# Reading the interface between a minibinder and a DUF6888 protein

The target is a DUF6888 domain-containing protein from Cyanobacteriota, possibly a single domain of it: MPTVEQALSCVRVCQMLSNLYQQIYLFRYDSNYKTIFILARNDNNEELQIVIFANGIWRFIDDETQL

The starting binder is a 94-residue minibinder: MSEEEKFKEIAKALGLDPDEQWEYFKRAYEKRGEGKLEDIIEILIEAVKELPELDIDKDPDKKRILFKKLVFAALAGESPEEAKEEIKEILKEQ

Predicted structure:
């Protein structure tokens, strides 16, 4: 089950993705690592990969990510 | 100084390609269609002032990733206040 911190962070991250017109293609929770993984793409098919950790911290996974 | 010039100075000060970073920023800003450019750039200026003591020069990929997070938060915030709050959290993690 996601933590409260993850759930709140997930709302903020998804709202930011929506505000920048990024399409979410994958949304997965890994119960072993307690991480949320999000794969999104912009209109140019450029990918954003985001992980949200149990403490609510989020990161871009790939340094090649473009907005 | 224009907002474009201000942004490019930030990217340059971080050792990033200013023209490339501006094109990515501009494309995202135009797609959003909301918010004053001046406010977004000022948010970024203030965020970068918090960075000079960070030991990120040893990892150029960390600088690029951090800058992308700051730009993402500044552009995607529902308001200037929410963007600033997200950036504050990002900087605490450094």
């Amino acid at each position: 089950m996601p933590t409260v911190e993850q759930a709140l962070s997930c709302v903020r991250v998804c709202q930011m993705l929506s505000n920048l017109y990024q399409q979410i293609y994958l949304f997965r929770y890994d119960s072993n690592y307690k991480t949320i993984f999000i794969l999104a793409r912009n209109d140019n098919n450029e990918e954003l990969q985001i992980v949200i950790f149990a403490n609510g911290i989020w990161r871009f996974i790939d340094d090649e990510t473009q907005l | 100084m224009s907002e474009e010039e201000k942004f490019k100075e930030i990217a340059k000060a971080l050792g990033l390609d200013p023209d490339e970073q501006w094109e990515y920023f501009k494309r995202a800003y135009e797609k959003r269609g909301e918010g004053k450019l001046e406010d977004i750039i000022e948010i970024l200026i203030e965020a970068v002032k918090e960075l000079p003591e960070l030991d990120i020069d040893k990892d150029p990929d960390k600088k690029r990733i951090l800058f992308k997070k700051l730009v993402f938060a500044a552009l995607a915030g529902e308001s200037p206040e929410e963007a600033k709050e997200e950036i504050k959290e990002i900087l605490k993690e450094q």

The site combines a target helix, bearing M16, L17 and L20, with a strand bearing W58 and F60. The binder initially meets this hydrophobic surface with helix 4: its F72 lies against both helix and strand, its K69 against F60, and its A76 against M16. All structures and outcomes here are computed predictions, not measurements.

Each mutant is compared with the parent sequence, the best design so far. Substitutions are carried forward only when a mutant becomes the new parent.

## Helix 4 and the binder's C-terminal region

The first mutant, I65K with E93S, is predicted to be neutral. Binder position 65 is in helix 4 and position 93 in the terminal loop. Neither holds a consistent contact with the target before or after, which probably explains why the changes in charge are tolerated.

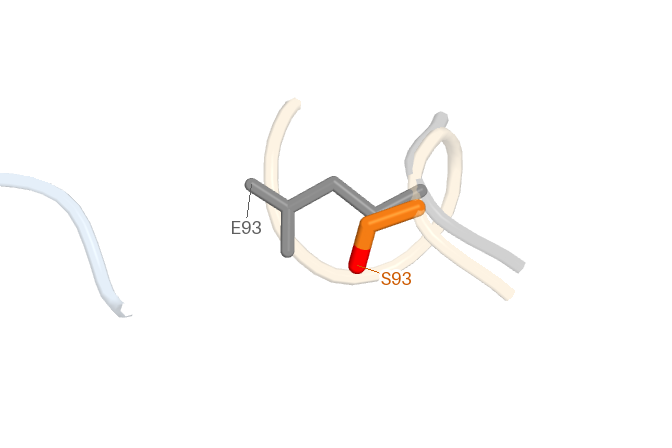
E93S, with the old binder laid onto the new pose, the old side chain gray and the new one orange; target residues, blue in other close-ups, are too distant to be drawn. In every panel, a dashed line is a polar contact in that particular model; the discussion ignores those that don't recur across predictions.

Combining R64N and K69D in helix 4 is computed to be highly unfavorable. In the parent sequence, R64 has no stable partner, while K69 rests on target F60. The mutant cannot be placed reliably on the target. A short, charged aspartate may suit that aromatic neighbor poorly, but the substitutions are not tested separately.

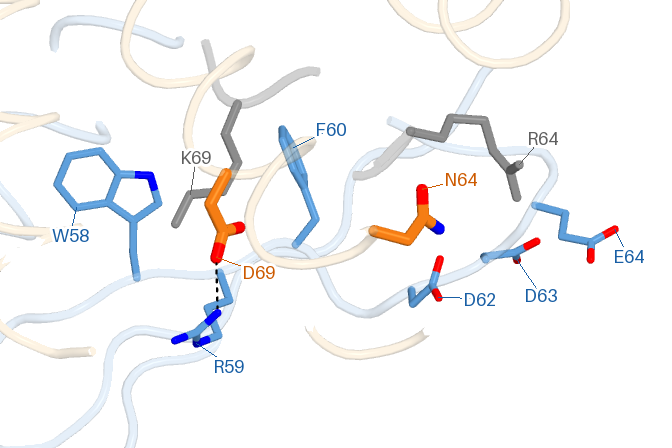
K69D and R64N, with target W58, R59, F60, D62, D63 and E64.

E86F, in helix 5, leaves predicted binding about the same. The glutamate only grazes target W58, whereas the phenylalanine packs against it. However, the binder shifts and its A76 loses contact with target M16, so the gain and loss may cancel.

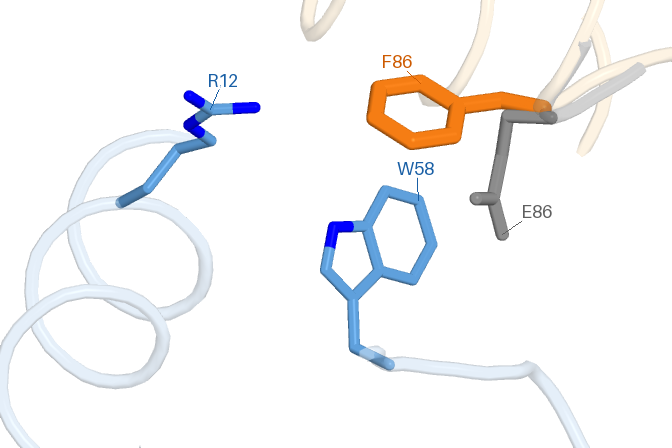
E86F near target R12 and W58, with the old binder laid onto the new pose.

With R64L and K68A, the modelled interface deteriorates. These helix 4 positions have no lasting target contacts in the parent, and both lie against target E46 in the mutant's shifted pose. Nonpolar side chains offer a carboxylate neither a countercharge nor a hydrogen bond, so the new contacts may be worth little.

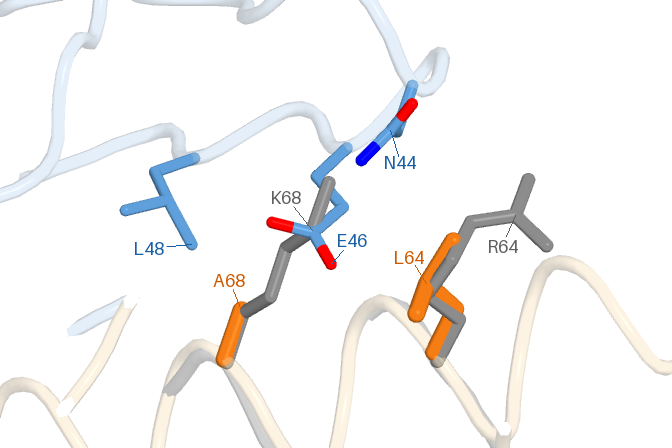
K68A and R64L near target N44, E46 and L48, with the old binder laid onto the new pose.

The K69R mutant is predicted to bind far worse. The lysine packs against target F60, but arginine yields no dependable arrangement of the complex. Since the positive charge is preserved, the size or shape of this side chain appears to matter.

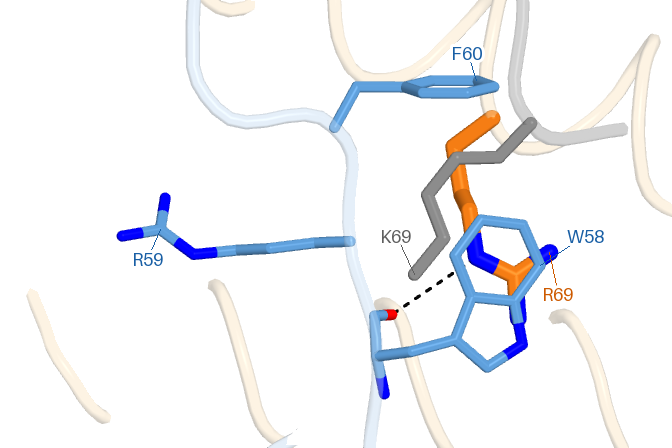
K69R, with target W58, R59 and F60.

Together, K68T and F72Y are predicted to be deleterious. Binder K68 has no regular partner, whereas F72 nestles among target M16, L17, L20, W58 and F60. The mutant's placement is uncertain. Burying a tyrosine hydroxyl in this nonpolar patch could be costly, although K68T may also contribute.

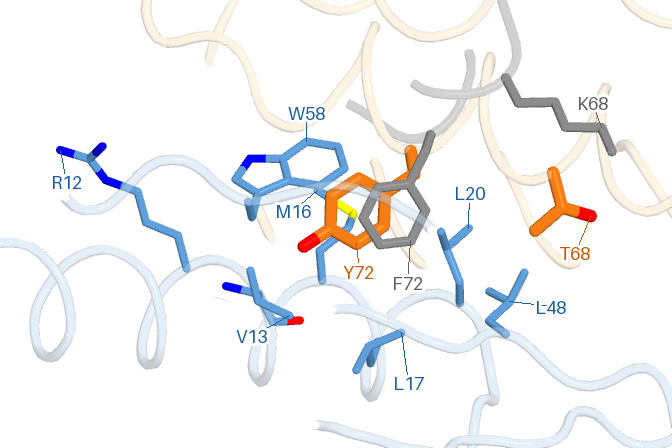
F72Y and K68T, with target residues including M16, L17, L20 and W58.

K68Q with L75M, both in helix 4, is computed to be neutral. Previously unengaged, position 68 now brushes target Q22, N42 and E46, and position 75 reaches target M16. As the pose shifts, binder Y24 meets target L20 and hydrogen-bonds to Q22, while binder K69 meets target L48. Added contacts do not guarantee a better design, and the starting sequence remains the parent.

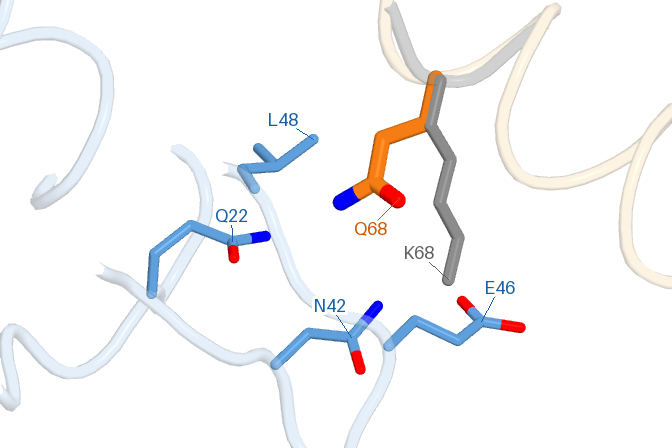
K68Q near target Q22, N42, E46 and L48, with the old binder laid onto the new pose.

## The target's strand and neighboring helix

With K69Q and E86F, the modelled interface improves greatly, and this mutant becomes the parent sequence. Where lysine simply leaned on target F60, Q69 hydrogen-bonds to the backbone of W58 and F60 and packs along W58, R59 and F60. A glutamine amide can both donate and accept hydrogen bonds, which suits an exposed strand backbone.

The binder repositions, and residue 86 exchanges a marginal contact with target W58 for packing against R12, Q15 and M16. Binder I65 also meets target D62, binder E82 hydrogen-bonds to target Q15, and binder E89 rests against target R12. Because E86F alone is neutral in the predictions, K69Q appears necessary for the gain, though the two may cooperate.

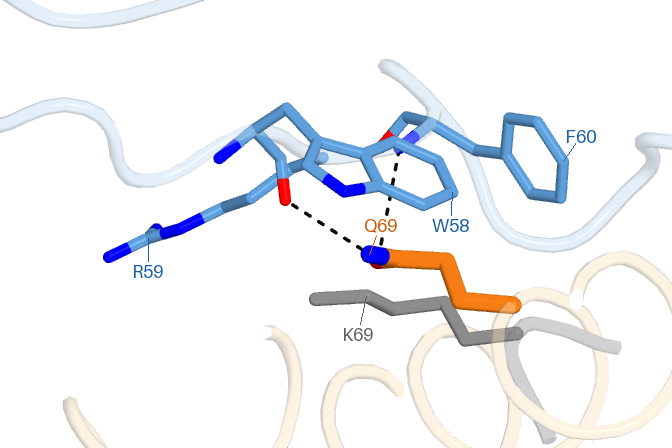
K69Q, with target W58, R59 and F60.

G77Y, in the loop after helix 4, is computed to be unfavorable. The glycine has no persistent target contact, and the tyrosine only skims target N19. Meanwhile, binder F72 loses a contact with target L48, and binder F86 one with Q15. The bulkier, less flexible residue may disturb nearby packing while adding little.

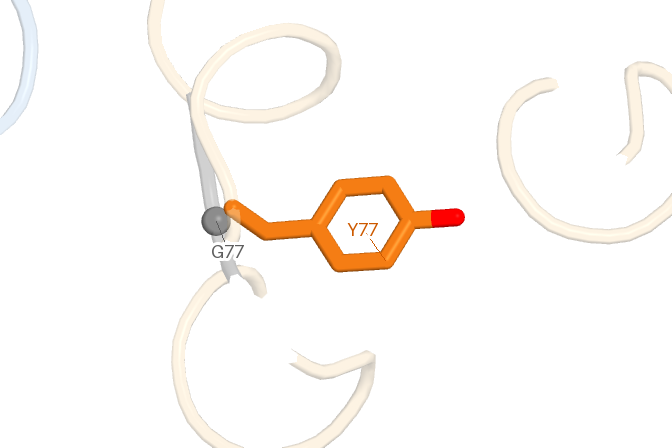
G77Y, with no target residue near enough to be drawn.

The mutant carrying F72E and E78W is predicted to bind much worse. In the parent, F72 contacts target M16, L17, L20, L48, W58, F60 and L67, and loop residue E78 lies against target N19. No trustworthy pose emerges for the mutant. A charge in the hydrophobic center is a likely cause, though the tryptophan's effect cannot be separated from it.

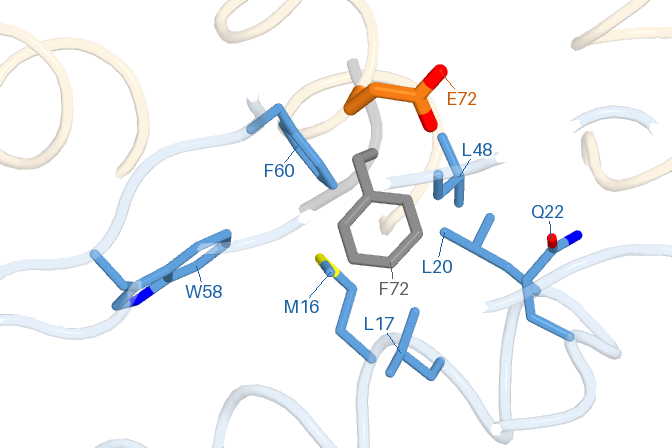
F72E, with target M16, L17, L20, Q22, L48, W58 and F60.

A76L with F86D is predicted to be strongly deleterious. Binder A76 sits against target M16 and L20, with its backbone hydrogen-bonded to N19, while binder F86 covers target R12, Q15 and M16. The mutant's binding mode is unresolved. Leucine may crowd the target helix, aspartate may forfeit the ring's packing, or both.

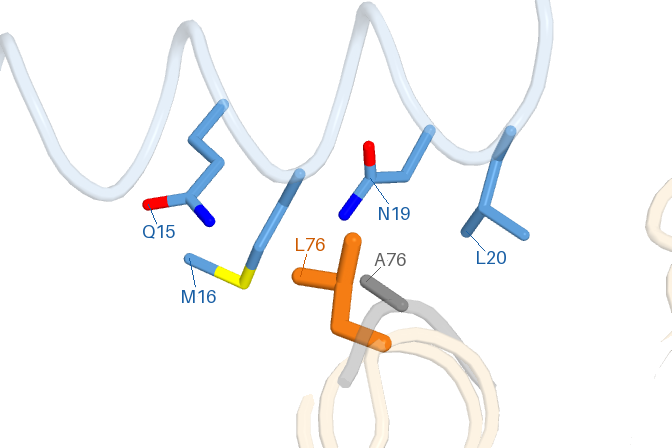
A76L near target Q15, M16, N19 and L20, with the mutant laid onto the parent's pose.

## Around target L20 and the target's tail

L75I, in helix 4, is predicted to be beneficial and joins K69Q and E86F in the parent sequence. The leucine packs against target L20, which the isoleucine hardly reaches, so the local contact does not explain the gain.

Farther away, binder helix 2 gains contacts with the target's C-terminal tail: Y24 meets T65, R27 hydrogen-bonds to Q66, and K31 to the backbone of L67. Binder K31 gives up target Y21 and a salt bridge with D43, and binder I65 leaves target D62. Isoleucine branches closer to the backbone than leucine and may act indirectly, by adjusting how the helices sit.

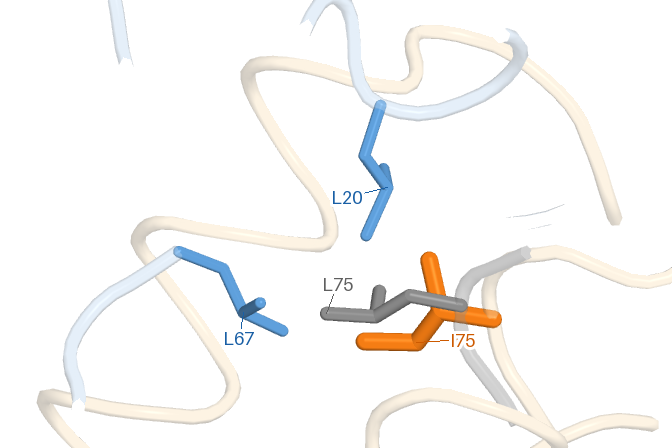
L75I, with target L20 and L67.

With K31T in helix 2, the modelled interface deteriorates sharply. Lysine lies along target L67 and hydrogen-bonds to its backbone, whereas threonine bonds to target N42. Binder Y24 loses target T65 and Q66, and binder R27 loses its bond to Q66. A new salt bridge from binder R64 to target D62 and extra packing by binder F72 and A76 do not compensate. Lysine's reach probably helps hold the tail against helix 2.

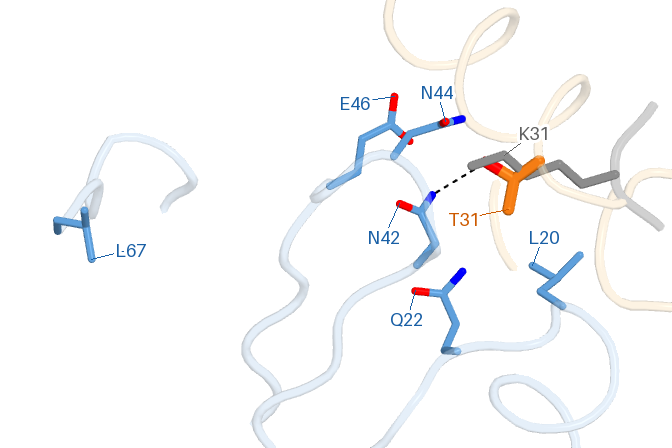
K31T, with target L20, Q22, N42, N44, E46 and L67.

## The hydrophobic patch and its borders

F86L with E93Q is computed to be very unfavorable. Leucine keeps the phenylalanine's contacts with target R12 and M16 but misses Q15, while position 93 stays against target I57. Binder Y24 and K31 lose interactions with target L67, although binder F72 and A76 gain packing and binder K68 trades packing on target D63 for a bond to its backbone. The smaller leucine may cover the target helix less well, but removing the charge at 93 could also matter.

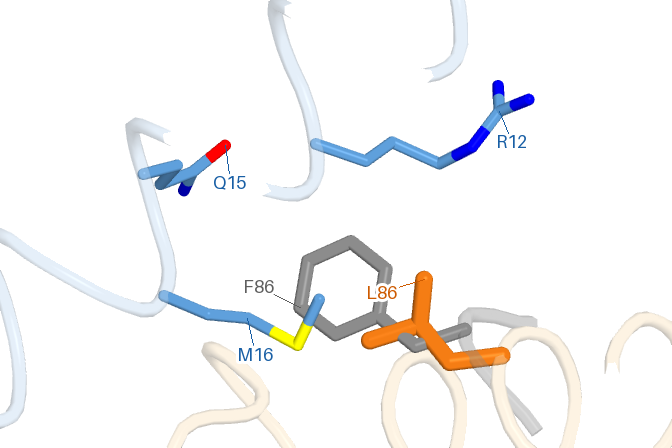
F86L, with target R12, Q15 and M16.

The F72M mutant is predicted to bind far worse. Methionine retains target M16, L20, W58 and F60 but loses L17 and L67. Binder Y24 parts from target T65 and Q66, and binder K31 swaps its hydrogen bond to target L67 for a salt bridge with D43. Hydrophobicity alone seems insufficient: a broad, rigid ring may be needed to fill the patch and support the tail.

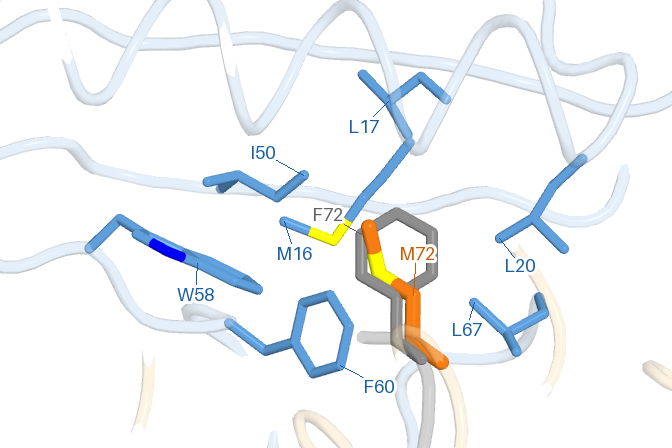
F72M, with target M16, L17, L20, I50, W58, F60 and L67.

K62R, in helix 4, is predicted to be neutral and is not kept. Either residue puts a positive charge near target R59, so any repulsion presumably persists. Arginine adds packing against R59, but binder Q94 loses its hydrogen bond to that same residue.

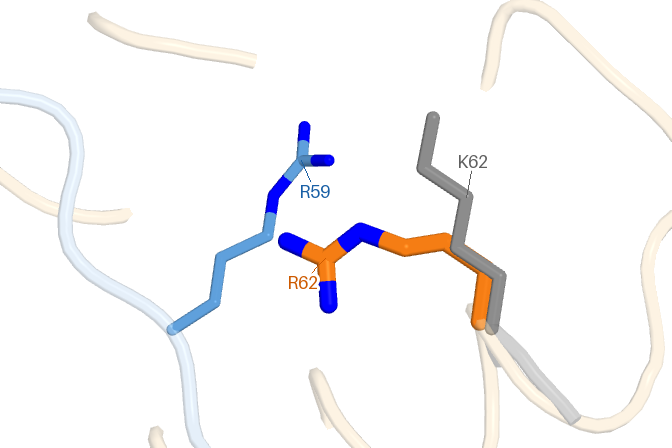
K62R, with target R59.

Pairing Q69K with A76G is computed to be highly unfavorable. In the parent, Q69 bonds to the backbone of target W58 and F60, while A76 touches target M16 and bonds through its own backbone to N19. The mutant has no reliably modelled position. Losing the amide could account for this, but glycine also removes a packing methyl group and tends to destabilize helices.

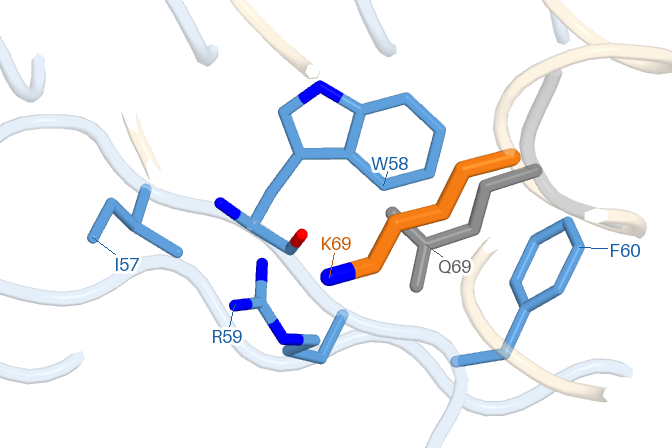
Q69K near target I57, W58, R59 and F60, with the double mutant laid onto the parent's pose.

Q69K alone is predicted to be strongly deleterious. It removes the amide that bonds to the backbone of target W58 and F60, and the complex can no longer be modelled with confidence, even with binder A76, F86 and I75 in place. This reversion isolates the importance of Q69, probably because lysine can donate hydrogen bonds but cannot accept them.

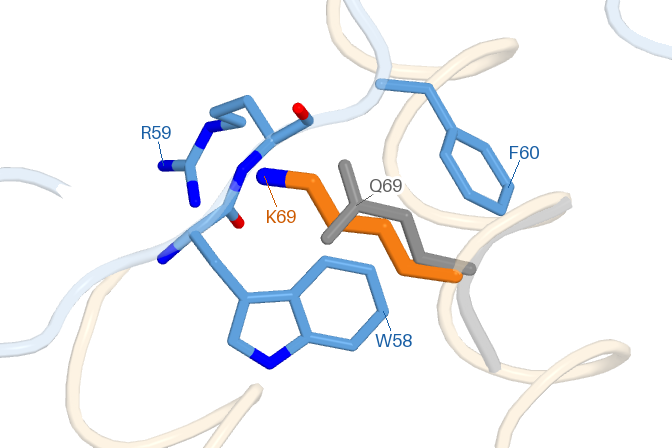
Q69K near target W58, R59 and F60, with the single mutant laid onto the parent's pose.

## What the target surface wants

The best design carries K69Q, L75I and E86F. Its interface is modelled with confidence, and it is predicted to bind far better than the starting binder.

Its sequence is: MSEEEKFKEIAKALGLDPDEQWEYFKRAYEKRGEGKLEDIIEILIEAVKELPELDIDKDPDKKRILFKQLVFAAIAGESPEEAKEFIKEILKEQ

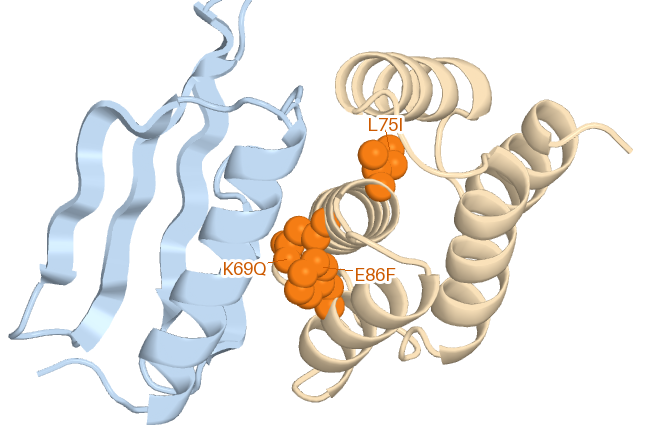
The final complex, with the target pale blue, the binder pale orange and the side chains that differ from the start shown as orange spheres.

The predictions favor a binder anchored by helix 4, with phenylalanine at 72 in the hydrophobic patch and glutamine at 69 bonding to the backbone of target W58 and F60. They also favor a long lysine at binder position 31, reaching the target's tail, and isoleucine over leucine at 75, apparently for indirect reasons. Single substitutions support each of these preferences.

Along the target helix, the favored binder has phenylalanine at 86 and alanine at 76, although the support for both comes from double mutants. In the adjoining binder loop, glycine is preferred to tyrosine at 77.

The predictions argue against charged residues at binder position 69, a short threonine at 31 and a flexible methionine at 72. Less directly, they also disfavor polar groups at 72. Extra peripheral contacts are not expected to help when they come at the cost of the central packing or the hold on the target's tail.